# Designing a minibinder against a Myxococcales STAS/SEC14 domain

The target is a STAS/SEC14 domain-containing protein from a Myxococcales bacterium.

Target sequence: MPSPSELDSLLDHPWILRTYAPVYVMRFPAEPDDATLDAFCAARERWAQRARFSCAWVCDMSQLRTMPSAKQRRMFAEHLGRFEPHDVAWNHGSAIVAPNAVIKGALTAVFWMAPPKFPNQAFGSFDDALAWAKAQLAAPMSERAAG

Starting binder: MDSAKELVLLLAKAIKSGNSESAEKTFAELLIVFDDDEFVSEFFKILIKYLDNGGGGSYEEVVKKARELVEKFEKKKQ

Predicted complex (target, then binder):
Amino acid sequence: MPSPSELDSLLDHPWILRTYAPVYVMRFPAEPDDATLDAFCAARERWAQRARFSCAWVCDMSQLRTMPSAKQRRMFAEHLGRFEPHDVAWNHGSAIVAPNAVIKGALTAVFWMAPPKFPNQAFGSFDDALAWAKAQLAAPMSERAAG
Amino acid sequence: MDSAKELVLLLAKAIKSGNSESAEKTFAELLIVFDDDEFVSEFFKILIKYLDNGGGGSYEEVVKKARELVEKFEKKKQ
């Protein structure tokens, strides 16, 4: 089975930070564009085909200065639907960094379209989100994620 | 009506009171009612001024501007 480091090249995308692998960070820019979002989704989906190890994610929206478009929110929700088998099998939890309730609401609308099958929790800071994600990875997967 | 105007008022009250859970859910509902990127972008600009660093406007100004924006985009939809 490939190790996390053997698959690093499949996650070579400007929004993905592998510094804390197997806790991975997706850090969205201030103004995400459609093409880069599409490439992000494709990279994660290709990685998921081969990544068979426990992981956790941090979804860092702290830099967002524009609201993702309806098209972008739908694109991300569809990606989450296709990614669901990997999340169920391997994702111990996704921590969310949202700078305010309004940005968090955009993600909530995405989750209404693609209900998460993994533990998730929102935080006001990256450091708290990262600590939570590391703790989730050290613990058994949740009953909801396994079920 | 005026479910969009009601949602704007509820959102403003939730933000003023610091009720983050209510603000989050109310904004998510507003995105469903007003699936219009121009409205969402303009409304977000109004809200962010109020949210960041104590904001540049009063609660009453935010509510007034938000109501005007809803009226503008309801006319556009019709």
């Amino acid at each position: 089975m490939p190790s996390p480091s053997e698959l690093d090249s499949l996650l070579d995308h400007p929004w993905i930070l592998r510094t804390y692998a197997p806790v991975y960070v997706m850090r969205f820019p201030a103004e995400p564009d459609d093409a880069t979002l599409d490439a992000f989704c494709a990279a994660r989906e290709r990685w998921a085909q081969r990544a068979r190890f426990s992981c956790a994610w941090v979804c860092d929206m702290s830099q967002l200065r524009t609201m993702p478009s309806a098209k972008q929110r739908r694109m991300f929700a569809e990606h989450l639907g296709r990614f669901e088998p990997h999340d169920v099998a391997w994702n111990h939890g996704s921590a969310i960094v949202a700078p305010n309730a309004v940005i968090k609401g955009a993600l909530t609308a995405v989750f209404w379209m693609a209900p998460p099958k993994f533990p998730n929790q929102a935080f006001g800071s990256f450091d708290d989100a990262l600590a939570w994600a590391k703790a989730q990875l050290a613990a058994p997967m949740s009953e909801r994620a396994a079920g | 009506m005026d479910s969009a105007k009601e949602l704007v008022l509820l959102l403003a009250k939730a933000i003023k009171s610091g009720n983050s859970e209510s603000a989050e859910k109310t904004f998510a509902e507003l995105l469903i009612v007003f699936d219009d990127d121009e409205f969402v972008s303009e409304f977000f600009k109004i809200l962010i001024k109020y949210l960041d660093n104590g904001g540049g406007g009063s609660y009453e100004e935010v509510v007034k501007k938000a109501r005007e924006l809803v009226e503008k985009f309801e006319k556009k939809k019709q």

All structures and binding effects described here came from a prediction model, and none was measured in a laboratory.

## Trial 1

The replacements p.Ile15Leu and p.Ile48Met made a design that ranked better than the start and became the baseline. In binder helix 1, Ile15 had grazed target Val102, whereas leucine had no lasting contact. In helix 3, Met48 only brushed target Asn100, as isoleucine had. These marginal contacts did not explain the gain.

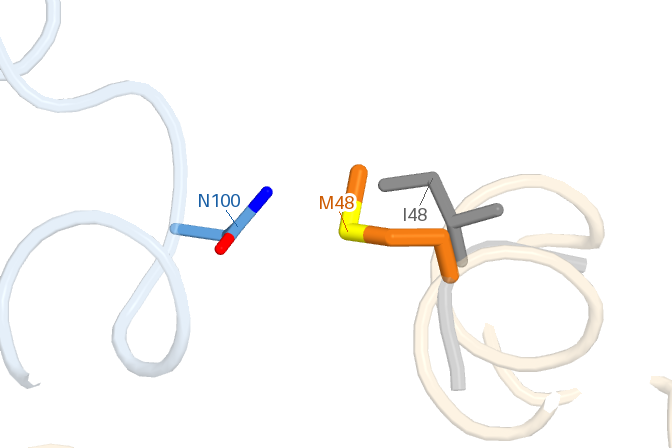
Close-up of p.Ile48Met near target Asn100, with the old side chain gray, the new one orange and target residues blue. The close-ups each come from a single predicted structure, whose polar contacts are dashed; the discussion ignores those that don't recur across predictions.

## Trial 2

Together, p.Glu24Ile and p.Phe44Tyr were predicted to be severely damaging, and the baseline stood. Glu24, in binder helix 2, had formed a salt bridge with target Lys104 and a hydrogen bond to Thr108, neither possible for isoleucine's side chain. Phe44, in helix 3, had rested against target Arg65, Thr66, Met67, Val102 and Ile103, where an added hydroxyl might fit poorly. The variant had no reliable pose in which to check either idea.

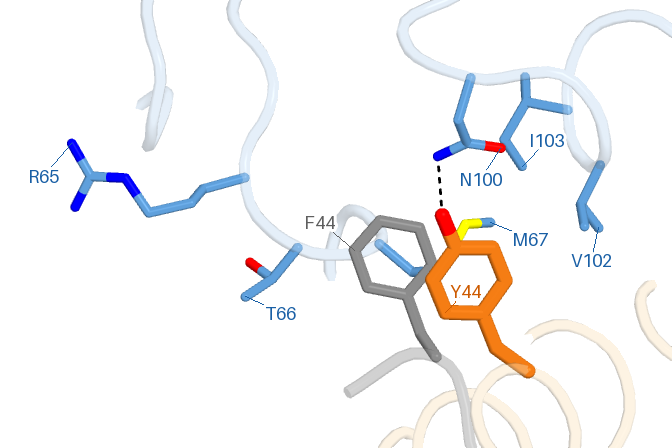
p.Phe44Tyr with target Arg65, Thr66, Met67, Val102 and Ile103.

## Trial 3

With p.Ala28Phe and p.Leu31Ala, both in helix 2, the design ranked far worse and was dropped. Ala28 had sat against target Gly105, Thr108, Ala109 and Trp112, probably too closely to admit a ring. Leu31 had reached target Arg73, Ala106 and Ala109, a span alanine could hardly cover. The model could not place the variant with confidence.

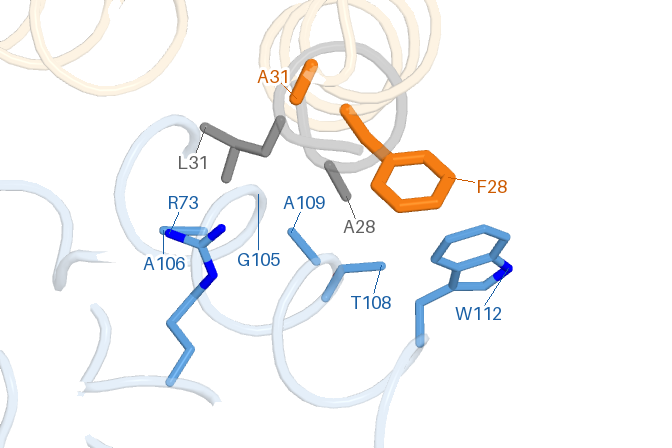
p.Ala28Phe and p.Leu31Ala with target Arg73, Gly105, Ala109 and Trp112.

## Trial 4

Combining p.Glu24Lys, p.Leu31Phe and p.Leu47Glu left the binder much less likely to bind, by the model, so none was kept. Lysine put a positive charge where glutamate had paired with target Lys104, and phenylalanine added bulk at position 31. Leu47, in helix 3, had touched target Val102, a nonpolar partner ill suited to glutamate. With no dependable pose, each remained only a possible cause.

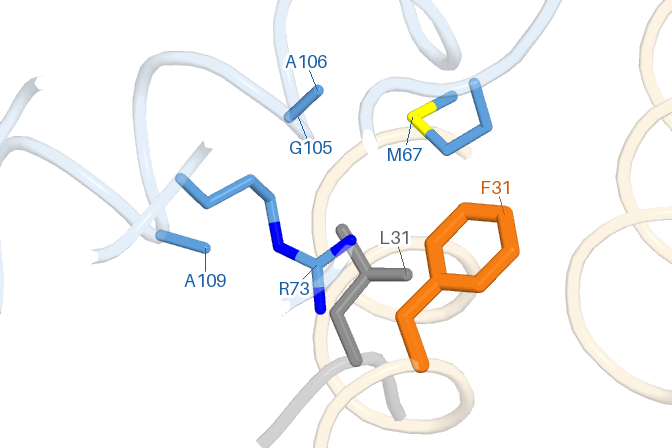
p.Leu31Phe overlaid on the baseline's pose, with target Met67, Arg73, Ala106 and Ala109.

## Trial 5

The set p.Glu24Arg, p.Ala28Val and p.Phe44Gln ranked far below the baseline and was discarded. No convincing complex emerged. Arginine may have repelled target Lys104, branched valine may have crowded target Gly105, and glutamine gave up the ring that had lain against target Met67, Val102 and Ile103.

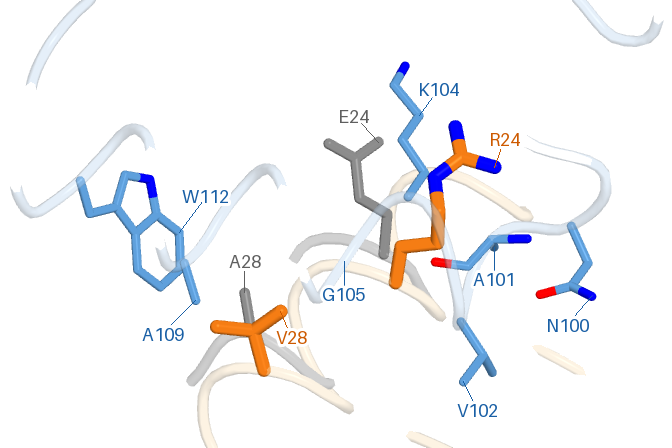
p.Glu24Arg and p.Ala28Val overlaid on the baseline's pose, with target Lys104, Gly105, Ala109 and Trp112.

## Trial 6

The replacements p.Ser20Asp, p.Glu24Thr and p.Asp52Glu were predicted to be advantageous and entered the baseline. Thr24 still touched target Lys104 but lacked glutamate's salt bridge and its hydrogen bond to target Thr108. Position 20, a helical turn earlier, had only grazed target Ala101 as serine; as aspartate it took over the bridge to Lys104, plausibly compensating. Glu52, in a binder loop, had no stable contact in this structure, and binder Leu31 traded target Arg73 for Met67.

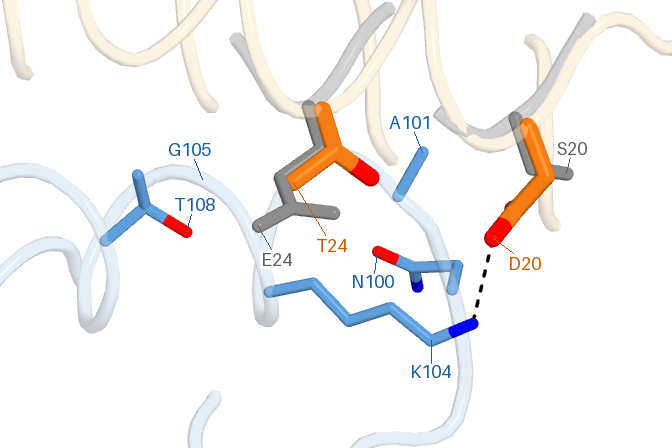
p.Glu24Thr and p.Ser20Asp with target Ala101, Lys104 and Thr108.

## Trial 7

Introducing p.Thr24Trp, p.Phe27Tyr and p.Asp37His gave a far worse ranking, and the baseline was retained. Tryptophan brought considerable bulk beside target Lys104. Phe27, in helix 2, had met target Met67, Val102 and Gly105, a largely nonpolar patch. Asp37, in helix 3, had touched target Ser69 and hydrogen-bonded to the backbone of Ala70, a role histidine might fill poorly. The variant's pose was too uncertain to interpret.

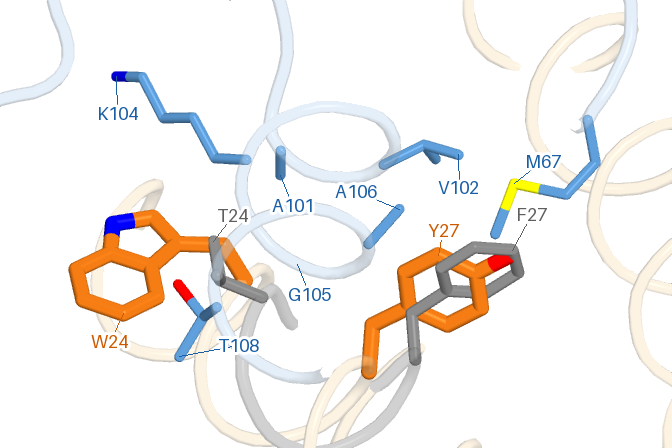
p.Phe27Tyr and p.Thr24Trp with target Met67, Val102, Lys104 and Gly105.

## Trial 8

The design carrying p.Glu29Lys, p.Ile32Arg and p.Val40Ala was less likely to bind, by the model, and was set aside. In helix 2, Arg32 kept isoleucine's contact with target Trp112, but Lys29 loosened glutamate's. In helix 3, Ala40 barely reached target Met67, which valine had pressed against. Binder Ala28 and Leu31 also lost target Ala109, suggesting a looser fit along helix 2.

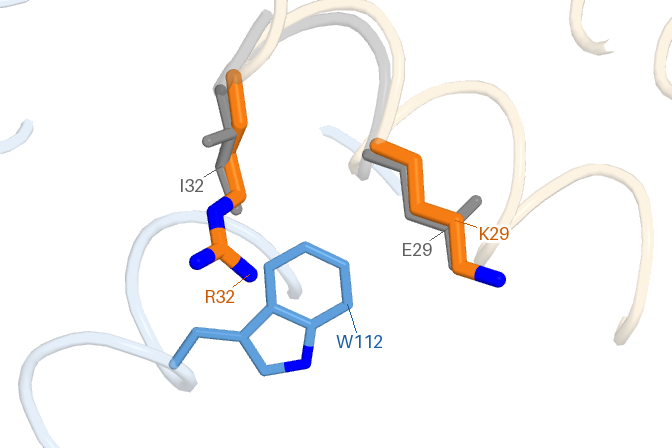
p.Ile32Arg and p.Glu29Lys beside target Trp112.

## Trial 9

Next, p.Ile32Ser, p.Leu51Val and p.Arg67Lys were predicted to be damaging and were not adopted. Small, polar Ser32 lost contact with target Trp112, the most evident candidate cause. Val51, in helix 3, preserved leucine's contacts with target Asn100 and Val102, while binder position 67, in helix 4, stayed off the interface. Target Gly105 exchanged its contact with binder Ala28 for one with Thr24.

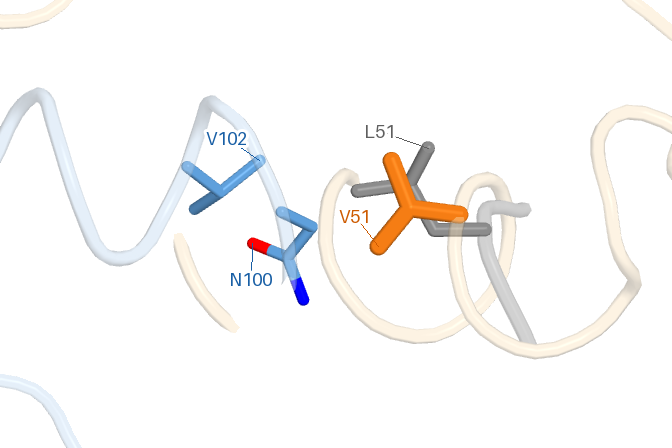
p.Leu51Val with target Asn100 and Val102.

## Trial 10

With p.Leu30Val, p.Val40Ser and p.Arg67Glu, the design ranked better and became the baseline. Binder positions 30, in helix 2, and 67 had no persistent target contact before or after. Ser40 only skimmed target Met67, and binder Leu31 lost target Ala109. The contacts offered no reason for the gain, though they showed that valine's packing at position 40 was dispensable here.

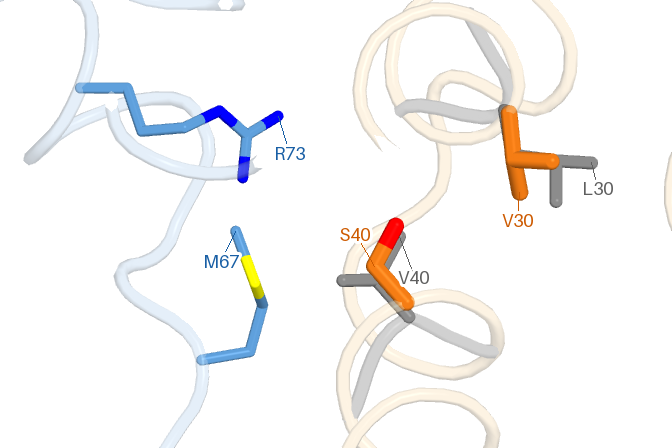
p.Val40Ser and p.Leu30Val with target Met67 and Arg73.

## Trial 11

The combination p.Asp20Pro, p.Ile32Thr and p.Asp37Glu was far less likely to bind, by the model, and went no further. Pro20 forfeited the salt bridge to target Lys104 and merely grazed Ala101. Thr32 scarcely reached target Trp112. Glu37 kept target Ser69 and the backbone bond to Ala70, and added packing against Ala70. The visible losses lay at positions 20 and 32, but the longer acid could also have contributed.

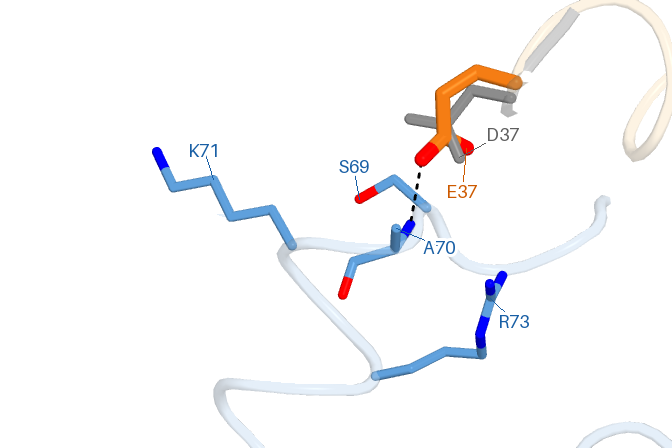
p.Asp37Glu with target Ser69, Ala70, Lys71 and Arg73.

## Trial 12

Together, p.Phe27Leu, p.Glu29Trp and p.Asp37Leu ranked far worse, leaving the baseline in place. No trustworthy pose was found. Leucine offered less surface than Phe27, which in this baseline also reached target Ala106. Tryptophan added bulk where Glu29 had only skimmed target Trp112, and Leu37's side chain could not hydrogen-bond to the backbone of target Ala70.

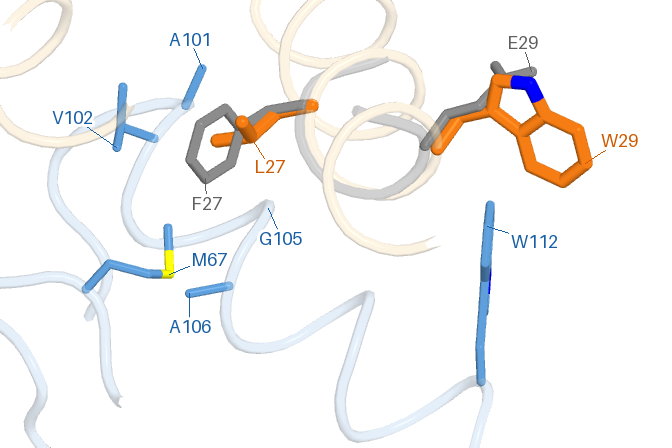
p.Phe27Leu and p.Glu29Trp with target Met67, Val102, Ala106 and Trp112.

## Trial 13

The replacements p.Ala28Met, p.Ile32Leu and p.Asp37Glu were predicted to be highly damaging and were rejected. Leu32 held target Trp112 and Glu37 held its backbone bond to target Ala70, but Met28 lost target Thr108. Binder Thr24 gained a hydrogen bond to the backbone of target Ala101, while Phe27 lost target Met67 and Ala106, and Phe44 lost target Ile103. The larger residue at position 28 may have levered both rings out of place.

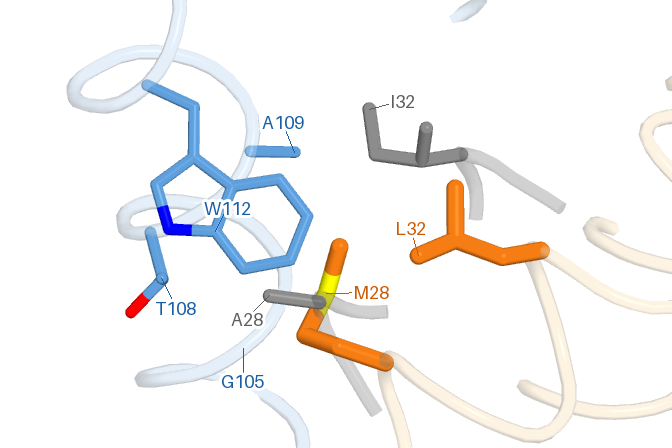
p.Ala28Met and p.Ile32Leu with target Gly105, Thr108, Ala109 and Trp112.

## Trial 14

A far worse ranking followed p.Thr24Val, p.Phe27Tyr and p.Ser41Asp, so the baseline stayed. Val24 touched target Ala101 as well as Lys104. Asp41, in helix 3, hydrogen-bonded to the backbone of target Met67, which serine had only brushed. Tyr27, however, lost contact with Met67. The new contacts may not have repaid that loss, or the cost of bringing polar groups against a nonpolar patch.

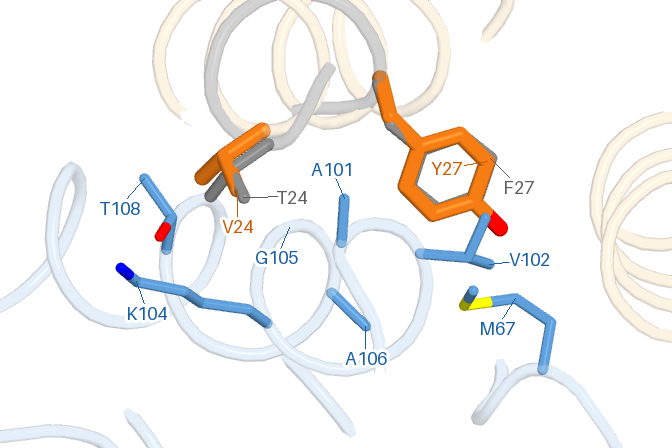
p.Phe27Tyr and p.Thr24Val with target Met67, Ala101, Val102 and Lys104.

## Trial 15

The pair p.Glu29Lys and p.Ile32Val was predicted to be tolerated, ranking about level with the baseline without displacing it. Lys29 remained at the fringe of target Trp112, as glutamate had been. Val32, branched and nonpolar like isoleucine, still lay against that ring, which probably explained the tolerance. Binder Leu31 regained target Ala106 and Ala109 without evident benefit.

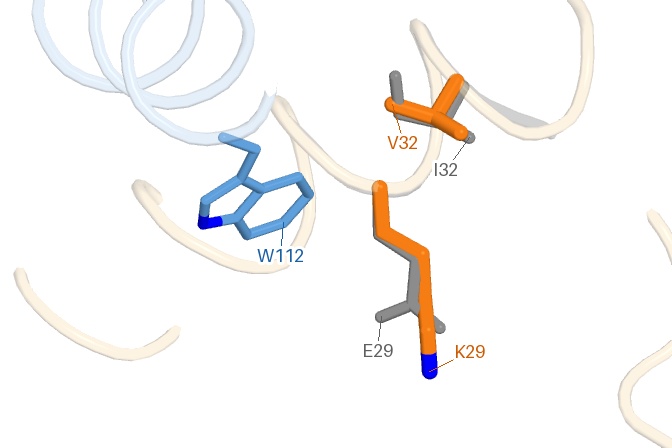
p.Ile32Val and p.Glu29Lys beside target Trp112.

## Trial 16

With p.Ala28Gln and p.Glu52Asp, the binder was much less likely to bind, by the model, and neither was carried forward. Gln28 touched and hydrogen-bonded to target Trp112 but lost Gly105, Thr108 and Ala109. Glu52 had formed a salt bridge with target Arg65 in this baseline; the shorter aspartate hardly reached it. Despite gains elsewhere, binder Phe27, Ile32 and Phe44 lost target Ala106, Trp112 and Ile103, respectively, suggesting a shifted interface.

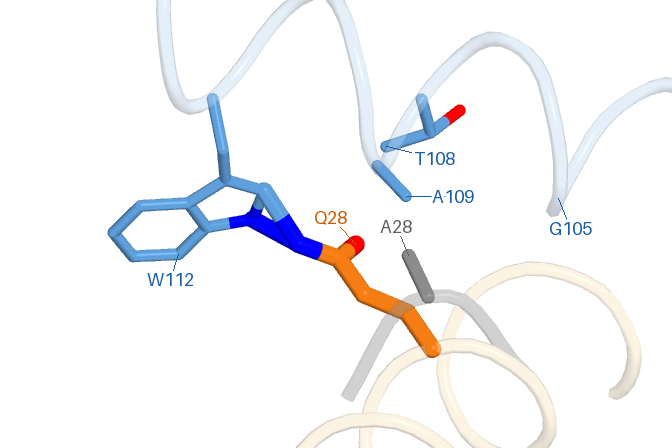
p.Ala28Gln with target Gly105, Thr108, Ala109 and Trp112.

## Trial 17

The design with p.Lys25Val and p.Ala28Tyr ranked far worse and was not kept. In helix 2, Val25 gave up only a faint contact with target Trp112. Tyr28 retained target Thr108, Ala109 and Trp112 but lost Gly105. Binder Phe44 gained target Leu64 and Met48 gained target Arg65, yet Phe27, Ile32 and Phe44 suffered the same losses as in trial 16. Since the other replacement was peripheral, bulk at position 28 was the likelier cause.

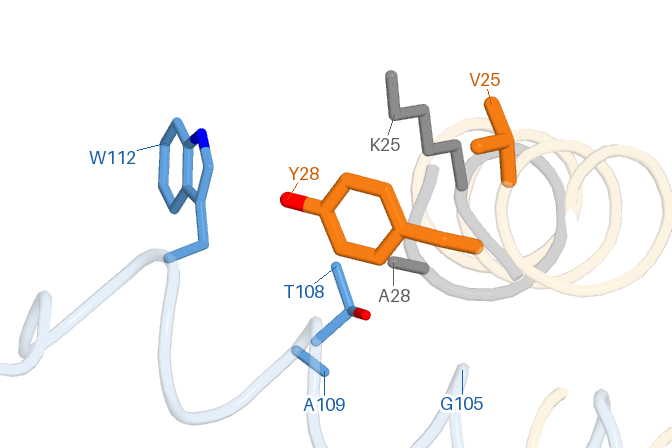
p.Ala28Tyr and p.Lys25Val with target Gly105, Thr108, Ala109 and Trp112.

## Trial 18

The set p.Phe27Arg, p.Glu29Tyr and p.Ser40Asn ranked about the same as the baseline, which was retained. Arg27 lost target Met67 and Ala106 but still lay along Val102 and Gly105, and hydrogen-bonded to the Val102 backbone. Tyr29 settled against target Trp112, while Asn40 only grazed target Met67 and Arg73. Binder Leu15 gained target Val102, and Leu31 gained target Ala106 and Ala109. These additions may have offset the missing phenyl ring.

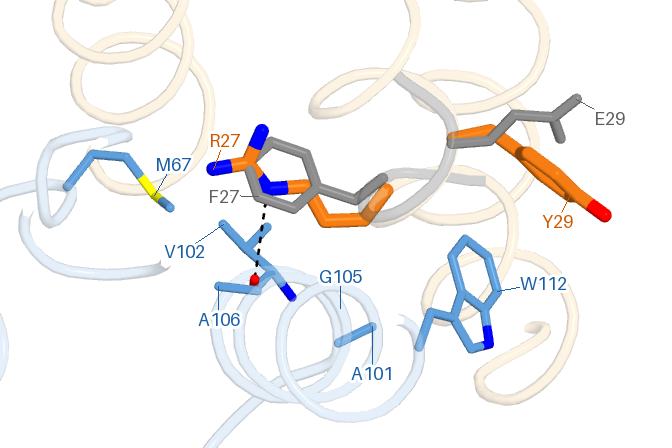
p.Phe27Arg and p.Glu29Tyr with target Met67, Val102, Gly105 and Trp112.

## The final design

The best design was the baseline from trial 10. It carried p.Ile15Leu, p.Ser20Asp, p.Glu24Thr, p.Leu30Val, p.Val40Ser, p.Ile48Met, p.Asp52Glu and p.Arg67Glu, ranked far better than the start, and had a confidently predicted interface.

Final binder: MDSAKELVLLLAKALKSGNDESATKTFAEVLIVFDDDEFSSEFFKILMKYLENGGGGSYEEVVKKAEELVEKFEKKKQ

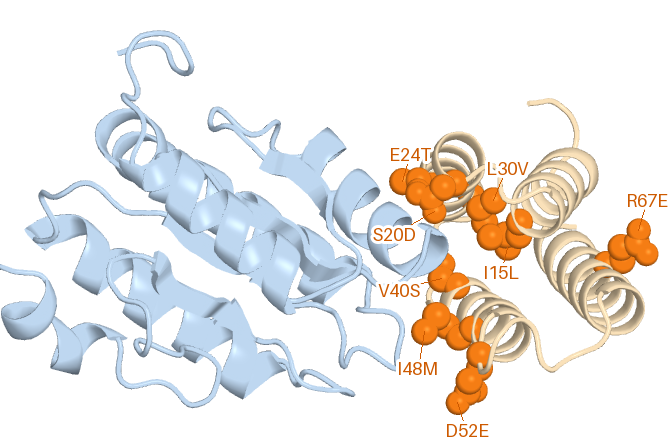
The whole final complex, with the target pale blue, the binder pale orange and side chains that differ from the start as orange spheres.

## What the predictions favor

Every trial combined replacements, so preferences at single positions are inferences. The predictions favor a nonpolar center built from binder helices 2 and 3. Phe27 and Phe44 covered target Met67 and Val102, with Leu31 supporting them at Met67, and Leu47, Met48 and Leu51 at Val102. Every design with tyrosine at either ring position, leucine at 27 or glutamine at 44 ranked far worse. Arginine at 27 was tolerated in a variant with other new contacts.

Against the target helix bearing Gly105 and Ala109, the predictions favor alanine at binder position 28, since every larger residue tried there accompanied a steep drop. Beside target Trp112, they favor isoleucine or valine at 32.

Around this center, they favor acidic residues: binder Asp20 for target Lys104, Glu52 for target Arg65, and Asp37 for the backbone of target Ala70, where even glutamate appeared only in much poorer designs. Threonine suited position 24 when Asp20 supplied the salt bridge, while positions 29 and 40 allowed more variety. The predictions argue against positive or hydrophobic side chains at 24, removing the acidic partners of target Lys104 and Arg65, and, most consistently, adding bulk at 28.